# Tuning a minibinder against the UBX domain of UBX domain-containing protein 2B

The target is the UBX domain of human UBX domain-containing protein 2B.

Target sequence: DSVPTTKIQIRLADGSRLIQRFNSTHRILDVRNFIVQSRPEFAALDFILVTSFPNKELTDESLTLLEADILNTVLLQQ

Starting binder sequence: SERALLRRVIRFAIKALRRLLRKAGKPDDPLGREVVRLLAGEPTRGDFRRAARLLRALVRKYPGDSVDVERAINFLLVVARQQQ

Predicted structure:
Amino acid sequence: DSVPTTKIQIRLADGSRLIQRFNSTHRILDVRNFIVQSRPEFAALDFILVTSFPNKELTDESLTLLEADILNTVLLQQ
Amino acid sequence: SERALLRRVIRFAIKALRRLLRKAGKPDDPLGREVVRLLAGEPTRGDFRRAARLLRALVRKYPGDSVDVERAINFLLVVARQQQ
Repeated sequence: DSVPTTKIQIRLADGSRLIQRFNSTHRILDVRNFIVQSRPEFAALDFILVTSFPNKELTDESLTLLEADILNTVLLQQ
Repeated sequence: SERALLRRVIRFAIKALRRLLRKAGKPDDPLGREVVRLLAGEPTRGDFRRAARLLRALVRKYPGDSVDVERAINFLLVVARQQQ
């Protein structure tokens, strides 16, 4: 009954952090939605999510976390 | 401010909606017109929730390039929760 999950740490624009487990089949969009659900003040603000190594902008949020190779890693809100 | 948040979310949702319908070739879709009507003036919590539901129906109806509308759905539901 285990569901493949990945632990994502998000460093928010204000320097705080969110940590959440997502299914590896969730999309990058789902990470954005979680950020906004947790911090409503970011709703409809123009921010992007980027990886840490290398710093790569995640512009296609329809991709799953698995497809984008975003597994157990840190994302930055910019 | 909370009013600024609501205005930003509404503007985003309408922009995303118009892009979806324009790409589908259906700028006059009646569900889209109802979304605009619901979000005009001073939307209630129920108006936000109904608008989100209609946007989800539009995504099902016109599934291409829907990410911004899916973002808007989440934003509308988030602001609906902020209104007690």

All structures and outcomes here are computed predictions, untested by experiment.

## The binder's contacts with target P40 and S62

Q: Round 1 makes the mutations L5->R in binder helix 1 and V67->L in helix 4. L5 rests against target P40, and V67 against target S62. What is the effect on affinity?

A: No discernible effect is predicted, so the starting design remains the baseline. R5 adds target A43 to its contacts, and L67 adds target L29 and E61. Touching more surface need not improve a design.

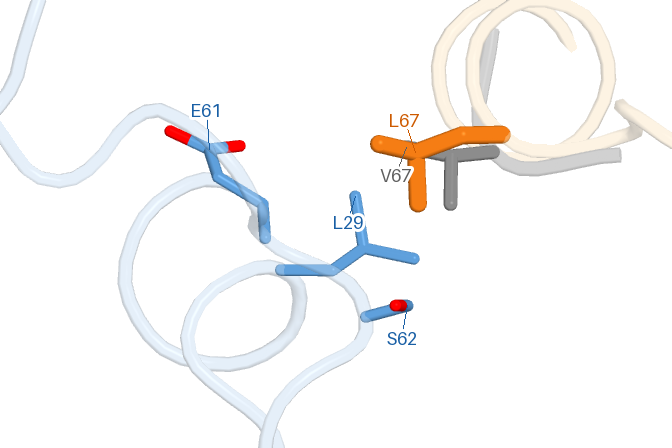
V67->L beside target L29, E61 and S62, with the old side chain gray, the new one orange and target residues blue. Here and below, any dashes link polar atoms that lie close in one sampled model; only those that persist from model to model count as bonds in the text.

Q: Round 2 pairs V67->L with P27->E. V67 touches target S62, while P27, in a binder loop, has no lasting target contact. Does the binder become less sticky?

A: No, it is predicted to become stickier, and both mutations enter the baseline. L67 lies against target L29 and E61, while E27 stays off the interface. The longer leucine may improve nonpolar packing, but it brought no net gain alongside R5, so neither mutation earns sole credit.

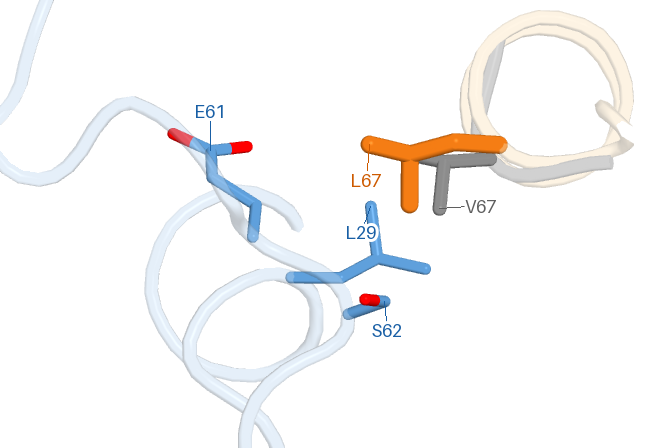
V67->L with target L29, E61 and S62.

## The charged residues of helix 4

Q: Round 3 tries E70->R and R81->E. Binder E70 forms a salt bridge with target R27 and touches target L29; R81 grazes target Q37. Is my colleague right to expect poorer binding than the baseline's?

A: Yes, predicted binding is far poorer, and the baseline stays. The variant has no reliable placement on the target. Arginine facing target R27 could repel it, but there are no trustworthy contacts to separate the two charge reversals.

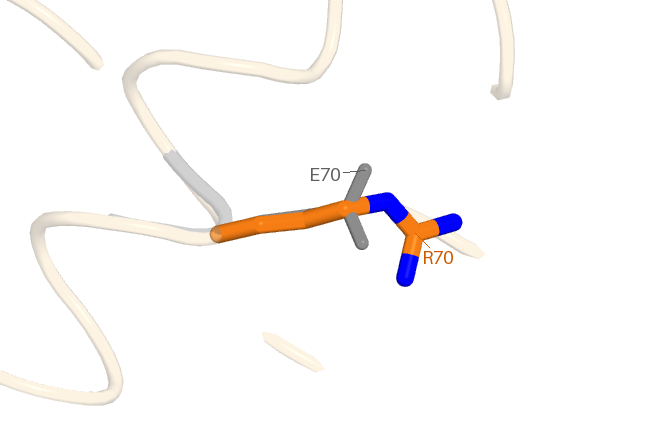
E70->R, with the baseline binder superimposed on the variant.

Q: Round 4 combines F12->M in helix 1 with R71->Y. Binder F12 touches target A44. R71 lies against target L29 and the like-charged R32, and forms a salt bridge with target E61. Would binding be weaker or stronger?

A: Much weaker, the prediction says, so neither mutation is kept. The binding arrangement becomes uncertain. Losing either the aromatic ring at 12 or the charge at 71 might be responsible.

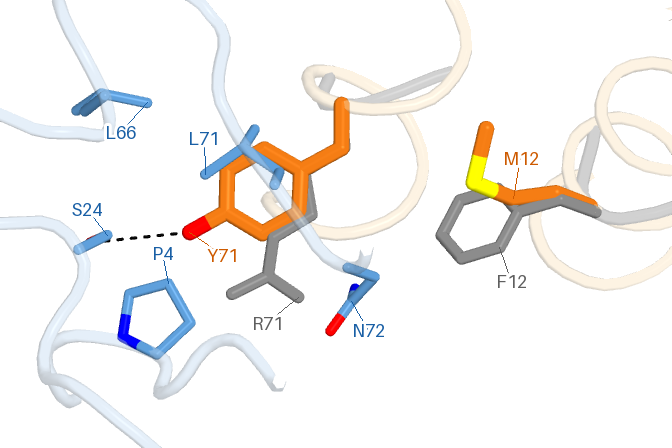
R71->Y and F12->M, with the baseline superimposed and target P4, S24, L66, L71 and N72 drawn.

## The target surface from R27 to L45

Q: Round 5 introduces L5->Y and, in helix 4, N74->Y. Binder L5 brushes target P40 and A43. N74 hydrogen-bonds to target N33, including its backbone, and Q37. How does affinity respond?

A: Predicted affinity falls sharply, and the baseline stands. No dependable complex emerges. Tyrosine probably cannot reproduce the close hydrogen bonding of a small amide, though extra bulk at position 5 may also hurt.

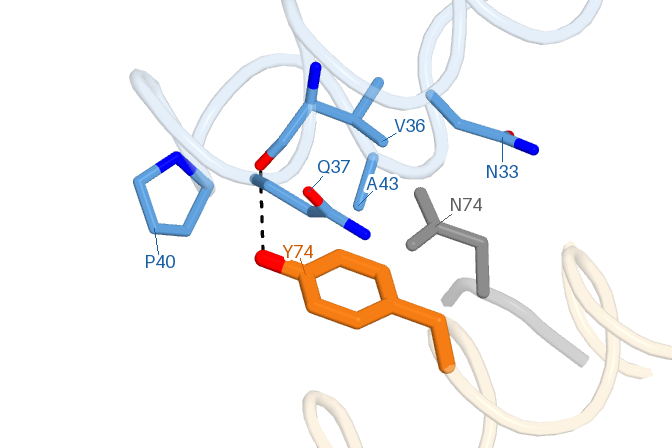
N74->Y with target N33, V36, Q37, P40 and A43.

Q: Round 6 makes L5->I and V9->M in helix 1. L5 lightly touches target P40 and A43, and V9 skims target A43 and A44. Is this binder less sticky?

A: Yes, it is expected to be much less sticky, and both mutations are dropped. Its position on the target is unresolved. Even light contacts may leave little room for a longer or differently branched side chain.

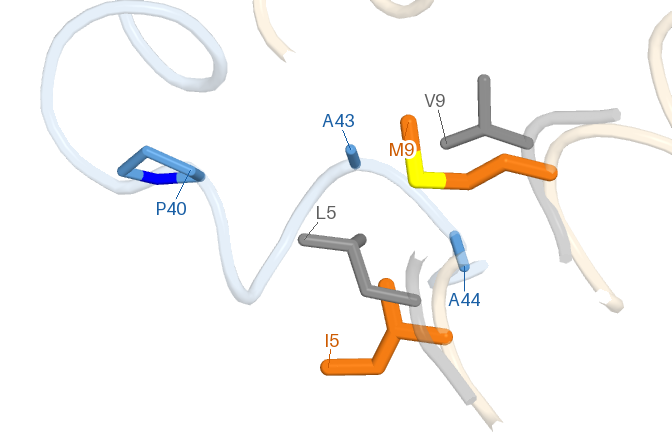
V9->M and L5->I with target P40, A43 and A44.

Q: Round 7 tests E70->Q and Q82->K in helix 4. E70 pairs with target R27 and touches target L29, while Q82 meets target P40. My colleague suspects poorer binding. Do you agree?

A: Yes, modelled binding is poorer, so the baseline holds. Both positions keep their packing, but Q70 makes a hydrogen bond to target R27 in place of the salt bridge. Lost charge attraction may matter in this baseline, although K82 could contribute.

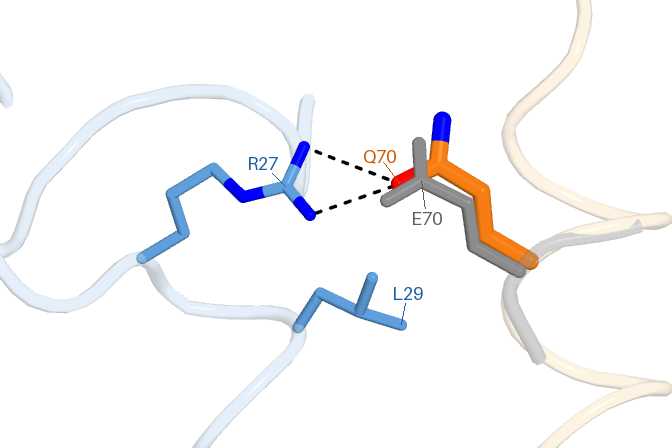
E70->Q with target R27 and L29.

Q: Round 8 brings R8->H in helix 1 and V78->I in helix 4. R8 hydrogen-bonds to the backbone of target E41 and A43 and lies along target A44 and L45. V78 nestles against target V36, Q37 and P40. Weaker or stronger?

A: Far weaker, by the prediction, and the baseline is unchanged. The variant cannot be placed with confidence. Histidine probably lacks the reach for arginine's hydrogen bonds, and isoleucine may crowd the valine's site.

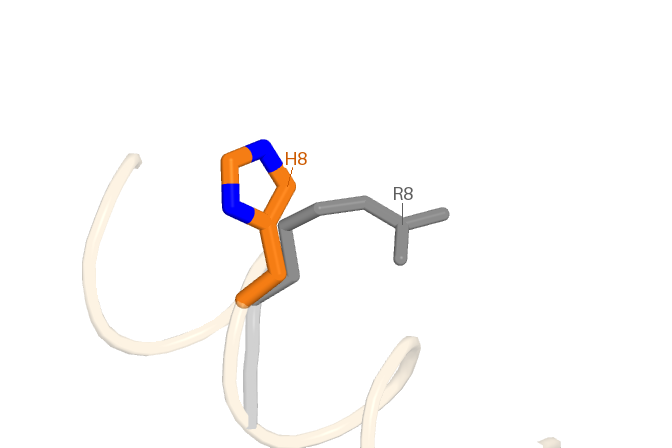
R8->H, with the baseline binder overlaid on the variant.

## The middle of helix 4

Q: Round 9 combines L5->R, L17->A and F75->N. Binder L5 grazes target P40 and A43, L17 in helix 1 has no steady target partner, and F75 covers target V36, A43 and A44. What happens to affinity?

A: Computed affinity increases, and all three mutations join the baseline. R5 brushes target P40 and E41, A17 stays off the interface, and N75 touches only target A43. Binder L67 also gains target S62. A smaller residue at 75 may let the helices settle differently, but the contacts do not clearly explain the gain.

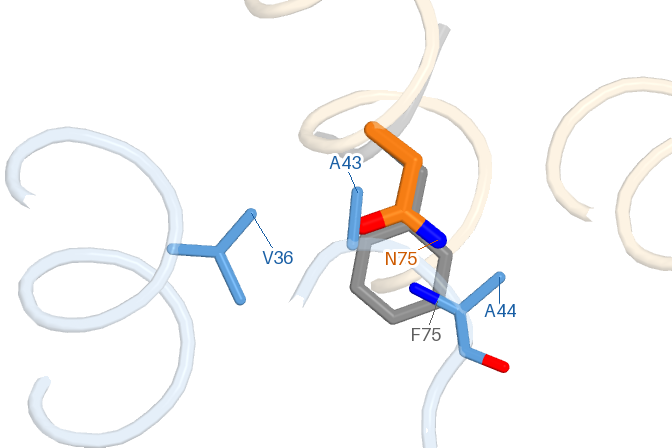
F75->N with target V36, A43 and A44.

Q: Round 10 tries N75->A and V78->R. Binder N75 touches target A43, and V78 sits against target V36, Q37 and P40. Does the binder lose stickiness?

A: Yes, a large loss is predicted, and neither mutation stays. No convincing binding arrangement is found. A long, charged arginine probably suits the valine's largely nonpolar site poorly, though removing the amide at 75 may matter too.

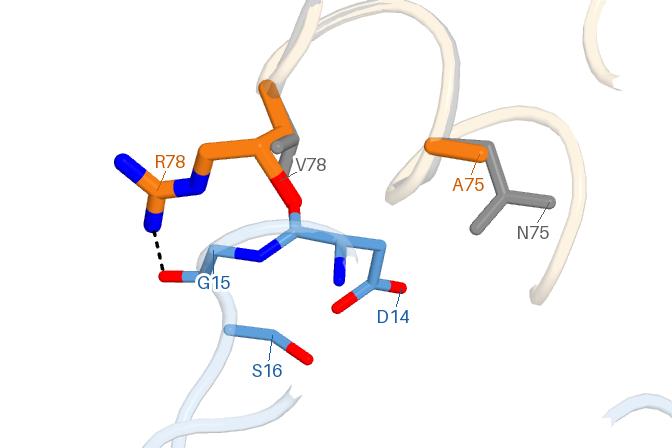
V78->R and N75->A, with the baseline superimposed and target D14, G15 and S16 drawn.

Q: Round 11 makes L67->I, E70->R and N74->S. Binder L67 touches target L29, E61 and S62, E70 pairs with target R27, and N74 hydrogen-bonds to target N33 and Q37. Is binding poorer, as my colleague thinks?

A: Yes, far poorer in the prediction, so the baseline remains. I67 keeps the same partners, R70 puts positive charge near target R27, and S74 touches target N33 without hydrogen bonding. Repulsion, serine's shorter reach or both may outweigh a new hydrogen bond from binder R5 to the backbone of target P40.

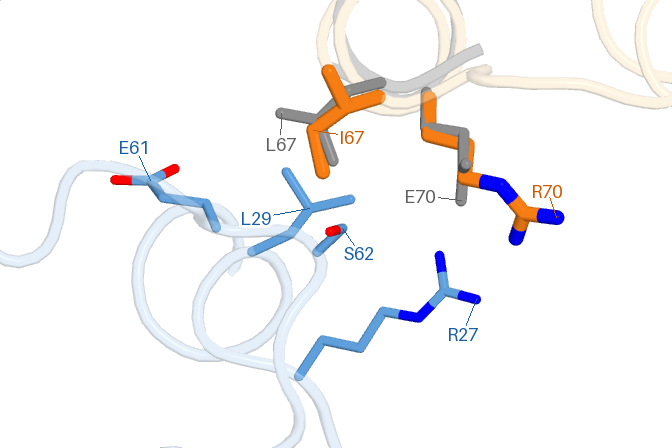
L67->I and E70->R with target R27, L29, E61 and S62.

Q: Round 12 pairs L67->I with N75->L. Binder L67 meets target L29, E61 and S62, and N75 meets target A43. Would the variant bind more weakly or more strongly?

A: Much more weakly, as modelled, and it is set aside. I67 loses target E61, while L75 adds target A44. In helix 1, R8 loses its hydrogen bonds to the backbone of target E41 and A43, and V9 leaves target A43. The mutations in helix 4 may therefore be displacing helix 1.

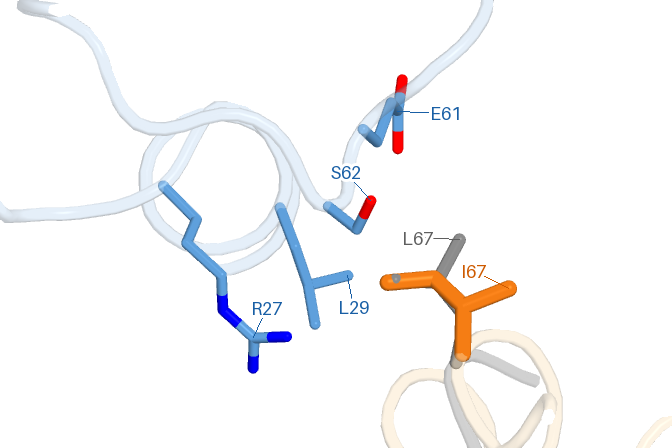
L67->I with target R27, L29, E61 and S62.

## Around binder positions 67 to 70

Q: Round 13 introduces R19->K in helix 1 and D68->K in helix 4. Neither original residue holds a contact with the target. What is the effect on affinity?

A: Predicted affinity rises slightly, and both mutations are carried forward. Neither lysine steadily touches the target, so contacts do not explain the result. A longer-range attraction between binder K68 and target E61 is one possibility.

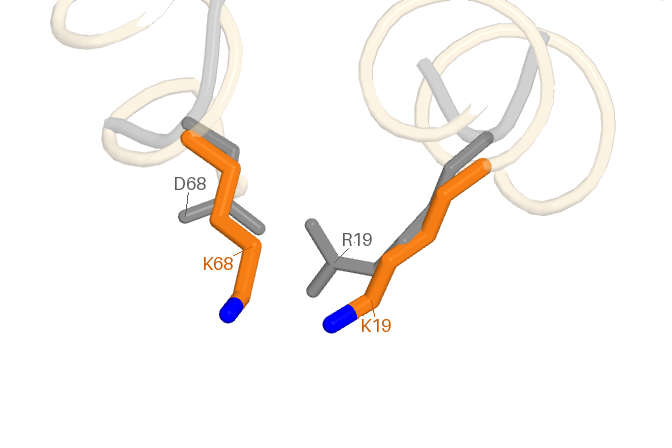
R19->K and D68->K on the binder.

Q: Round 14 applies L67->I and E70->R. Binder L67 touches target L29, E61 and S62, while E70 bridges to target R27 and rests on target L29. Does the binder become less sticky?

A: No, it is predicted to be about equally sticky, and the baseline is kept. I67 retains its partners, and R70 touches target L29 without the salt bridge. Binder R71 leaves target L29 and gains a salt bridge with target E61, which may compensate. This casts suspicion on N74->S in round 11, although that baseline lacked K19 and K68.

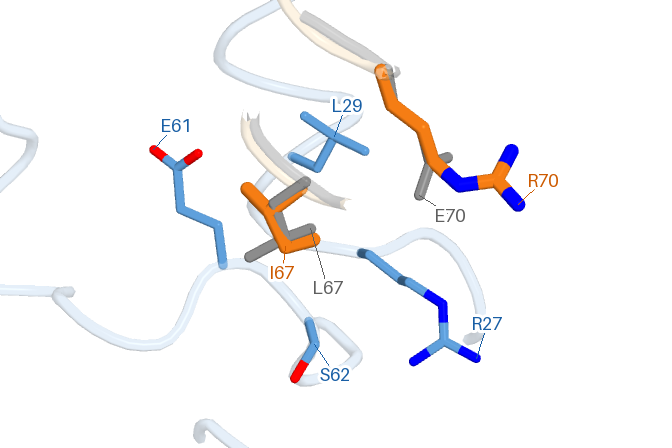
L67->I and E70->R beside target R27, L29, E61 and S62.

## The whole interface

The best design comes from round 13 and carries L5->R, L17->A, R19->K, P27->E, V67->L, D68->K and F75->N. It is predicted to bind far better than the starting design, with a confidently modelled interface.

Final binder sequence: SERARLRRVIRFAIKAARKLLRKAGKEDDPLGREVVRLLAGEPTRGDFRRAARLLRALVRKYPGDSLKVERAINNLLVVARQQQ

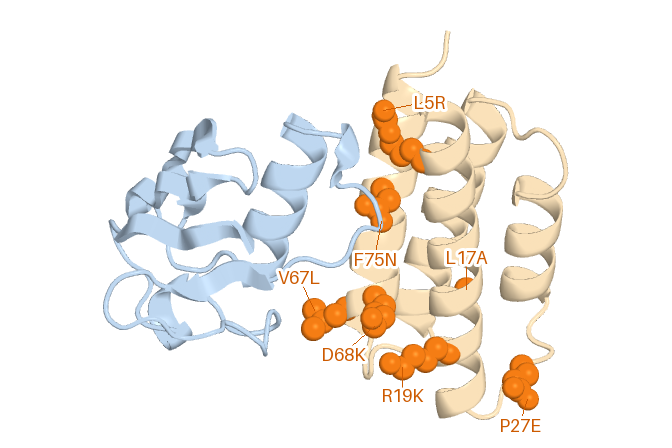
The final complex, with the target pale blue, the binder pale orange and side chains that differ from the start as orange spheres.

The predictions favor a binder that hydrogen-bonds to the target's backbone: a long arginine at 8 for target E41 and A43, and a compact asparagine at 74 for target N33, also reaching the side chain of target Q37. Around these, they favor nonpolar packing, with valine at 78 against target V36 and P40, leucine at 67 against target L29, and binder V9 and F12 over target A43 and A44. Binder R5 and Q82 also meet target P40.

The favored design has asparagine at 75, arginine at 71 and glutamate at 70, although the salt bridge to target R27 is dispensable in one setting. Because mutations come in groups, the warnings are tentative: the predictions argue against shortening binder R8, replacing N74, enlarging V9 or V78, changing F12 and R71 together, or putting alanine or leucine at 75.